# Editing an antibody Fv against a MerR family regulator

The target was a MerR family transcriptional regulator from Burkholderiales.

Target sequence: MSTHFYTPPDVLEAQALSLEELARACRMDSHWVIERVSTGILQCDAGCDAQNLSAHTSWRFSTHTVIRARRIADLERIFDADPQLAALTADLMEEVRQLRKQIKA

Starting Fv, with each chain numbered sequentially: VH: QVQLQQSGAEVKKPGSSVKVSCKASGGSSRIGSISWVRQAPGQGLEWMGGIMQLFDKENYAQKFQGRVTITADESTSTAYMELSSLRSEDTAVYYCAQIEDKEGYFAYWGKGTLVTVSS VL: SYVLTQPPSASGTPGQRVAISCSGSNSSMGGVSKHWYQQLPGAAPKLLIYSSTNRASGVPDRFSGSNSGTSASLAISRLQSEDEADYYCAAYNKILIIGVFGGGTKVTVL

All structures and binding effects described here were predicted by computation, and none was measured.

## VH p.Ser28Asn

Predicted binding was essentially unchanged by VH p.Ser28Asn. In CDR-H1, the serine had rested against target Arg27 and hydrogen-bonded to it. The asparagine instead lay against target Arg24 and bonded to its backbone. This looked like an even trade, and the starting design remained the parent.

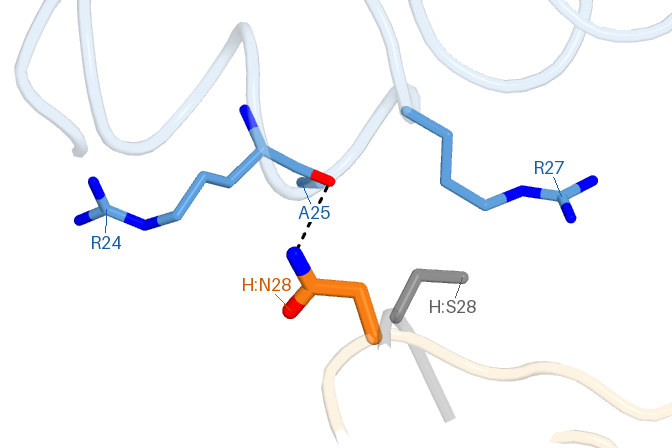
VH p.Ser28Asn, with the old side chain in gray, the new one in orange and target Arg24, Ala25 and Arg27 in blue. Throughout, dashed lines are the polar contacts of just the one model drawn; the description keeps to bonds found in a majority of the models.

## VH p.Arg30Ser/p.Asp101Tyr

VH p.Arg30Ser/p.Asp101Tyr was predicted to diminish binding and was dropped. In the parent, VH Arg30 formed a salt bridge with target Asp74, while VH Asp101 in CDR-H3 paired with target Arg27 and Arg77. The variant could not be placed reliably, so its contacts were unknown. Losing those charge pairs was a plausible cause, but the blame could not be assigned to either edit.

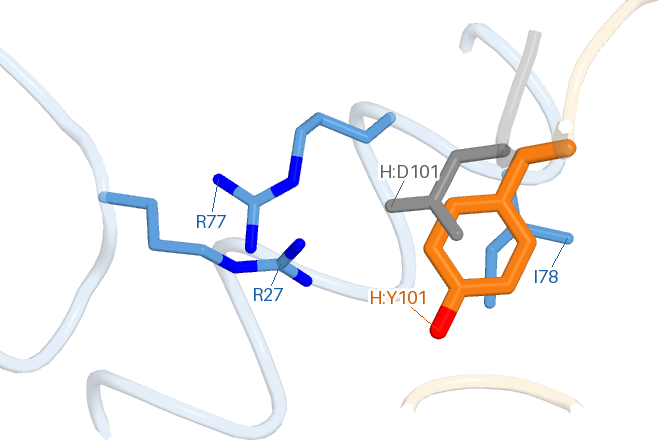
VH p.Asp101Tyr with target Arg27, Arg77 and Ile78.

## VH p.Arg30Val

On its own, VH p.Arg30Val was predicted to be tolerated, without displacing the parent. The arginine had paired with target Asp74 but also sat near the positive charges of target Arg27, Arg70 and Arg77. Valine simply leaned on Arg27. Relief from repulsion may have offset the lost salt bridge.

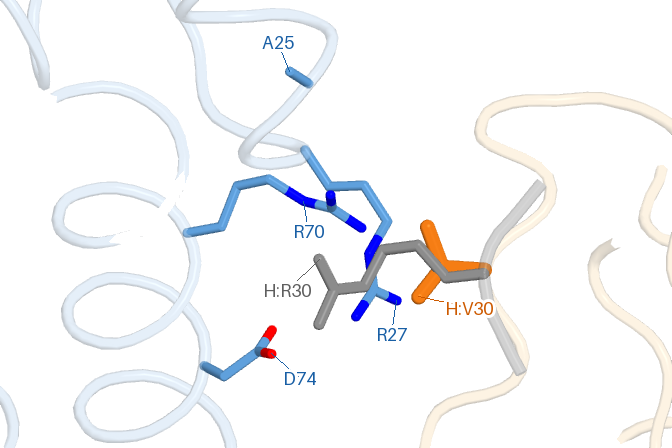
VH p.Arg30Val with target Ala25, Arg27, Arg70 and Asp74.

## VH p.Arg30Asn

The predicted effect of VH p.Arg30Asn was roughly neutral, and the parent stayed. Asparagine gave up the salt bridge and only grazed target Arg27 and Asp74. That so little contact could match arginine suggested that the original residue offered little net benefit.

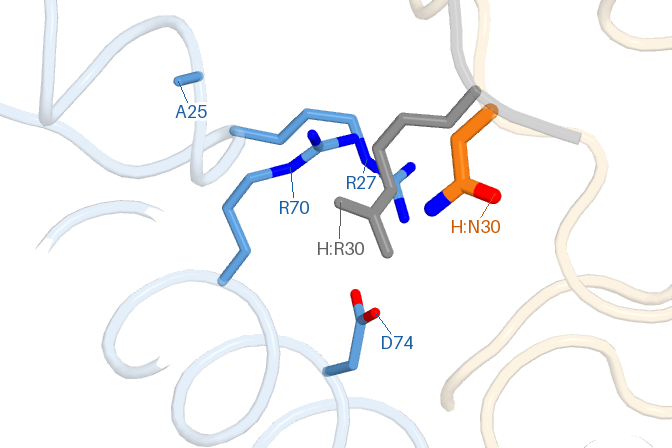
VH p.Arg30Asn with target Ala25, Arg27, Arg70 and Asp74.

## VH p.Leu54Val/p.Phe55Val/p.Lys102Arg

VH p.Leu54Val/p.Phe55Val/p.Lys102Arg was predicted to boost binding and became the parent. In CDR-H2, Val54 retained the leucine's contacts with target Arg71, Asp74 and Leu75, and exchanged Met93 for Ile78. VH Val55 still touched target Phe79 and Met93, though it lost the phenylalanine's contact with Leu75. In CDR-H3, Arg102 settled against target Arg77, where lysine had made no lasting contact.

Elsewhere, VH Met52 reached target Ile78, and VL Lys94 gained a hydrogen bond to the backbone of target Arg77. The smaller valines may have let the loops seat better around this hydrophobic patch, but no edit was tested alone.

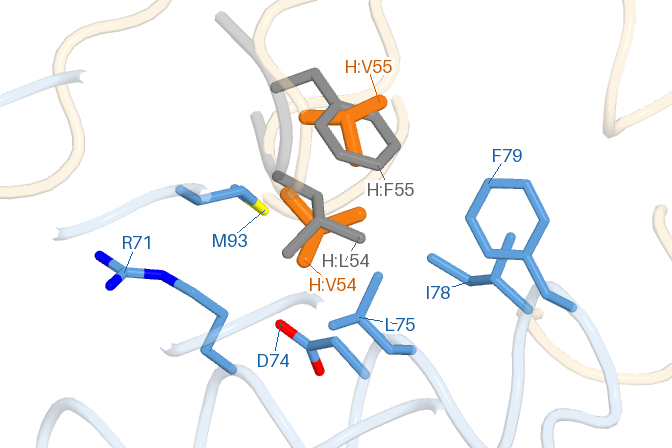
VH p.Leu54Val/p.Phe55Val with target Arg71, Asp74, Leu75, Ile78, Phe79 and Met93.

## VH p.Gln53Glu

Predicted binding improved with VH p.Gln53Glu, which was carried forward. The glutamine had no consistent partner, whereas Glu53 and its neighbor VH Val54 both made backbone hydrogen bonds to target Arg97. VH Asp56 also gained contact with target Met93 and a salt bridge with Arg100. A more acidic CDR-H2 probably suited this basic stretch of helix enough to outweigh placing Glu53 near target Asp74.

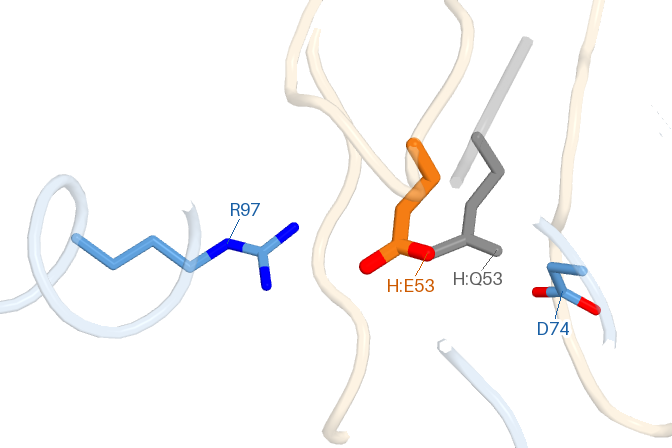
VH p.Gln53Glu with target Asp74 and Arg97.

## VH p.Ser28Asn on the Glu53 parent

In this background, VH p.Ser28Asn left predicted binding about the same and was not kept. The residue's packing shifted from target Arg27 to Ala25. Both serine and asparagine made a backbone hydrogen bond to target Arg70, so the edit apparently added little.

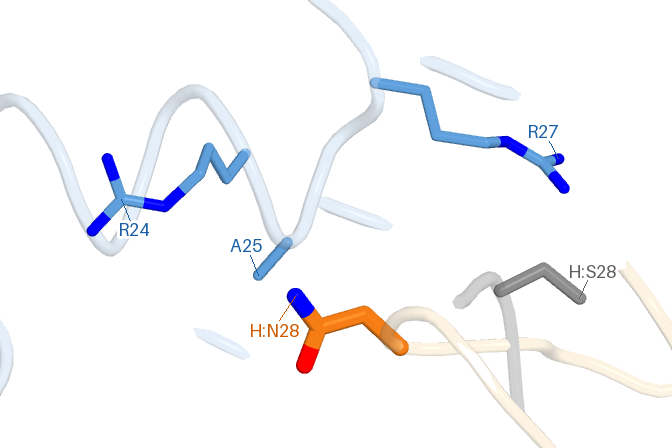
VH p.Ser28Asn with target Arg24, Ala25 and Arg27.

## VH p.Arg30Phe/p.Arg102Lys

The pair VH p.Arg30Phe/p.Arg102Lys was expected to hurt, so the parent stood. Phenylalanine lay against target Arg70 and Asp74 but could not replace the salt bridge to Asp74, and VH Ser28 lost its backbone bond to Arg70. VH Lys102 touched target Arg77 just as arginine had. The visible losses were in CDR-H1, although a cost from the lysine could not be excluded.

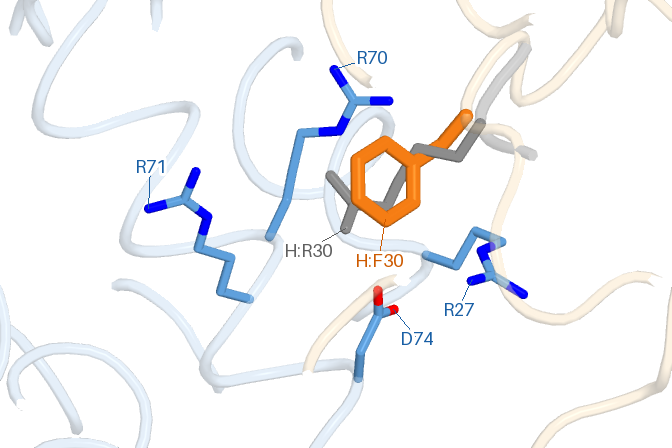
VH p.Arg30Phe with target Arg27, Arg70, Arg71 and Asp74.

## VH p.Arg30His

VH p.Arg30His was predicted to be advantageous and joined the parent. Histidine sat against target Asp74 and hydrogen-bonded to it, replacing the salt bridge. Being mostly uncharged at neutral pH, it likely satisfied the carboxylate while avoiding arginine's repulsion from target Arg70. Valine and asparagine, tried in an earlier parent, had also removed the charge but supplied no such bond.

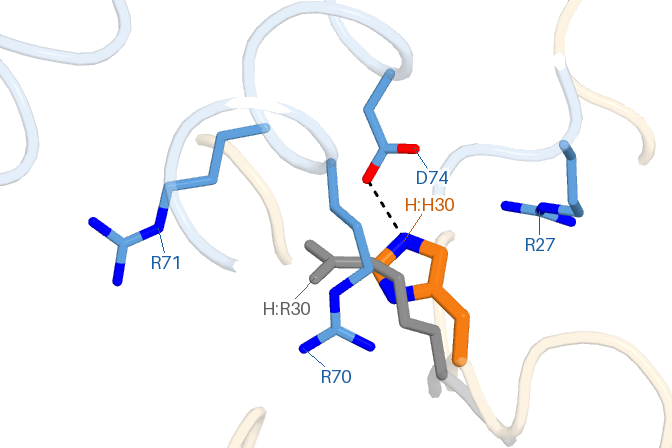
VH p.Arg30His with target Arg27, Arg70, Arg71 and Asp74.

## VH p.His30Ser/p.Asp101Glu and VL p.Lys34Leu

Combining VH p.His30Ser/p.Asp101Glu with VL p.Lys34Leu sharply reduced predicted binding, and the variant was discarded. VH Ser30 lost the histidine's hydrogen bond and only brushed target Arg70 and Asp74. VH Glu101 kept a salt bridge with target Arg27 but lost the one with Arg77, and VH Val54 came away from target Asp74. Position 34 in CDR-L1 made no regular contact before or after. Weakening the hold on Asp74 and Arg77 together may explain the size of the drop.

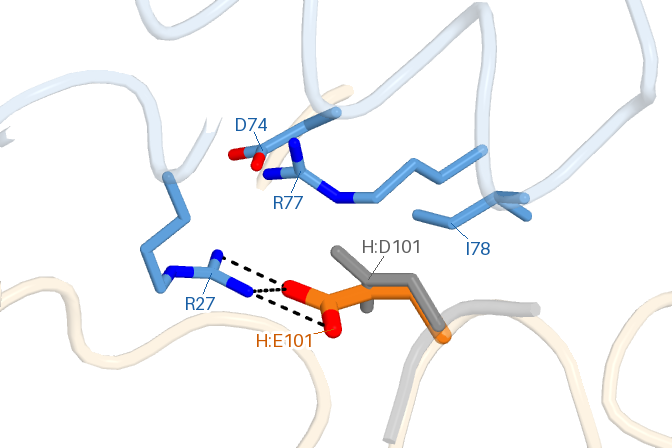
VH p.Asp101Glu with target Arg27, Asp74, Arg77 and Ile78.

## VH p.Ser28Asn and VL p.Asn93Asp

Together, VH p.Ser28Asn and VL p.Asn93Asp were expected to help, and both were kept. In this parent, VH Ser28 touched target Ala25 and Arg27. Asparagine retained Ala25, left Arg27 and added a backbone hydrogen bond to target Arg70. Position 93 in CDR-L3 had no stable target contact in either form, and VL Ile95 lost contact with target Ile78.

The added bond may have mattered, as may extra negative charge near an arginine-rich surface. Since VH p.Ser28Asn alone had been neutral in earlier parents, the source of the gain remained unclear.

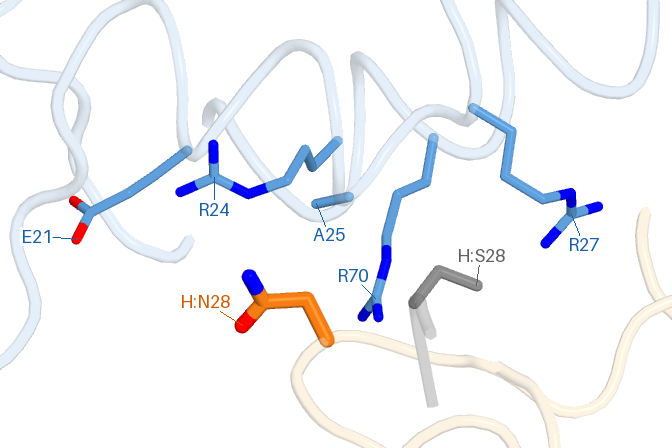
VH p.Ser28Asn with target Glu21, Arg24, Ala25, Arg27 and Arg70.

## VH p.Met52Trp/p.Asp101Tyr/p.Arg102Phe

VH p.Met52Trp/p.Asp101Tyr/p.Arg102Phe was predicted to be severely damaging and was rejected. In the parent, VH Met52 lay on target Ile78 and Phe79, VH Asp101 formed a salt bridge with target Arg77, and VH Arg102 rested against that same arginine. No trustworthy bound arrangement emerged for the variant. Crowding by the aromatic rings and loss of the salt bridge were reasonable suspects, but only as inference.

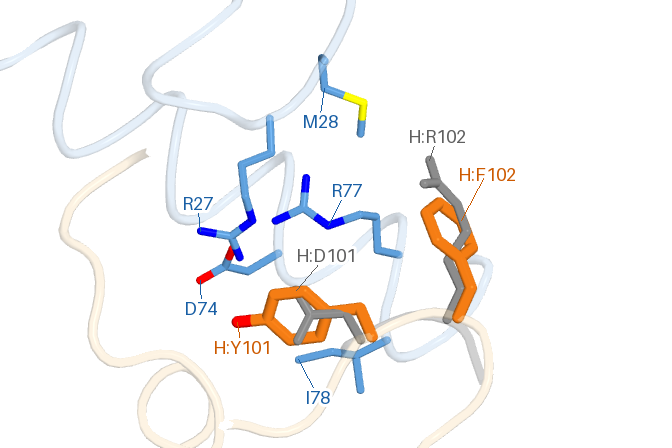
VH p.Asp101Tyr/p.Arg102Phe laid onto the parent's pose, with target Arg27, Met28, Asp74, Arg77 and Ile78.

## VH p.Ser33Tyr/p.Asp101Arg

For VH p.Ser33Tyr/p.Asp101Arg, the predicted effect was negative, and the parent was retained. Tyr33 in CDR-H1 pressed on target Ile78, which serine had scarcely reached. VH Arg101 formed a salt bridge with target Asp74 in place of the aspartate's bridge with Arg77.

The changes spread further. VH Glu53 paired with target Arg71, VH framework Glu74 switched from target Arg71 to Arg70, VL Ile95 regained target Ile78, and VH Val55 lost target Met93. The new contacts apparently did not make up for those surrendered.

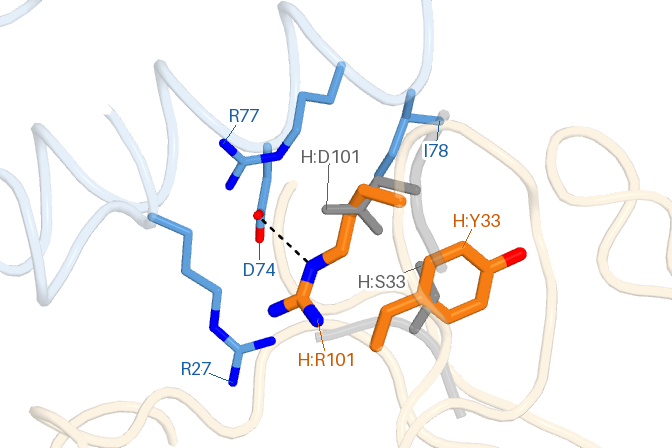
VH p.Ser33Tyr/p.Asp101Arg with target Arg27, Asp74, Arg77 and Ile78.

## VH p.Asp101Glu and VL p.Ile95Met

Predicted binding was reduced by VH p.Asp101Glu with VL p.Ile95Met, so neither was adopted. VL Met95 touched target Phe79 as isoleucine had. VH Glu101 still lay against target Arg77 and Ile78, near the like-charged Asp74, but lacked the salt bridge to Arg77. Both glutamate variants lost this bridge, suggesting that the extra methylene misplaced the carboxylate.

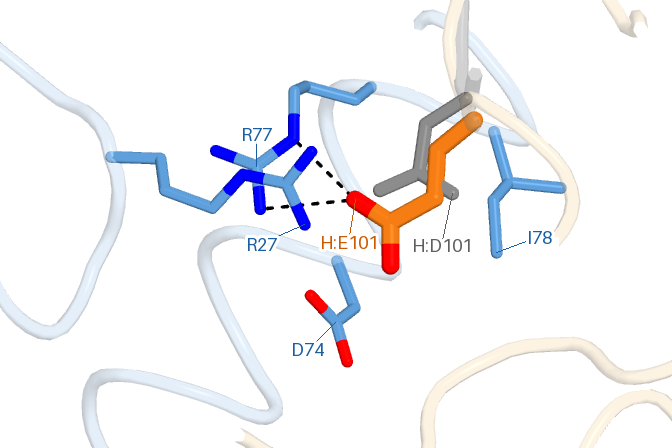
VH p.Asp101Glu with target Arg27, Asp74, Arg77 and Ile78.

## VH p.Asn28Ile

VH p.Asn28Ile was expected to make little difference, and the parent kept asparagine. Isoleucine maintained contact with target Ala25 but lost the backbone hydrogen bond to target Arg70. Either that bond was worth little or nonpolar packing compensated for it.

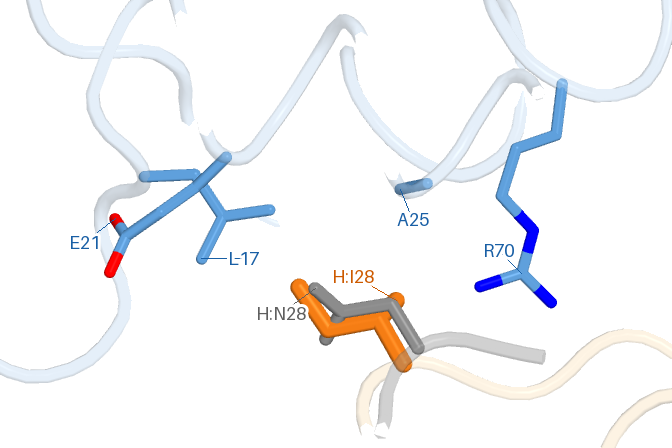
VH p.Asn28Ile with target Leu17, Glu21, Ala25 and Arg70.

## The final design and what the predictions favor

The best design carried VH p.Ser28Asn/p.Arg30His/p.Gln53Glu/p.Leu54Val/p.Phe55Val/p.Lys102Arg and VL p.Asn93Asp. Its predicted binding was greatly improved over the start, with moderate confidence in the modelled interface.

Final sequence: VH: QVQLQQSGAEVKKPGSSVKVSCKASGGNSHIGSISWVRQAPGQGLEWMGGIMEVVDKENYAQKFQGRVTITADESTSTAYMELSSLRSEDTAVYYCAQIEDREGYFAYWGKGTLVTVSS VL: SYVLTQPPSASGTPGQRVAISCSGSNSSMGGVSKHWYQQLPGAAPKLLIYSSTNRASGVPDRFSGSNSGTSASLAISRLQSEDEADYYCAAYDKILIIGVFGGGTKVTVL

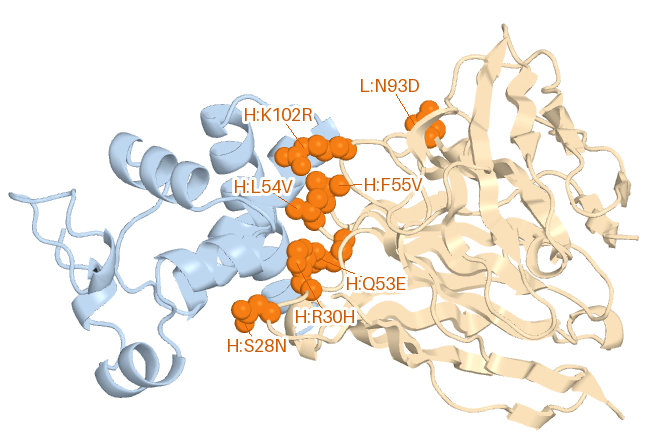
The final complex, with the target in pale blue, the binder in pale orange and side chains that differ from the start as orange spheres.

The predictions favored acidic residues facing the target's arginines, around modestly sized hydrophobic contacts. In the final model, VH Glu53 paired with target Arg97, and VH Asp56 with Arg97 and Arg100. VH Met52, Val54 and Val55, with VL Lys94 and Ile95, covered target Leu75, Ile78, Phe79 and Met93. Target Arg77 was best served by the short acid VH Asp101, with VH Arg102 alongside. At VH position 30, the preference was for histidine, a largely neutral hydrogen-bond partner for target Asp74, while VH position 28 was permissive.

The main thing to avoid was replacing VH Asp101. Every variant with glutamate, tyrosine or arginine there was predicted to diminish binding, though each carried other edits too. With the same caveat, the predictions disfavored adding large aromatic side chains at VH positions 30, 33, 52 and 102.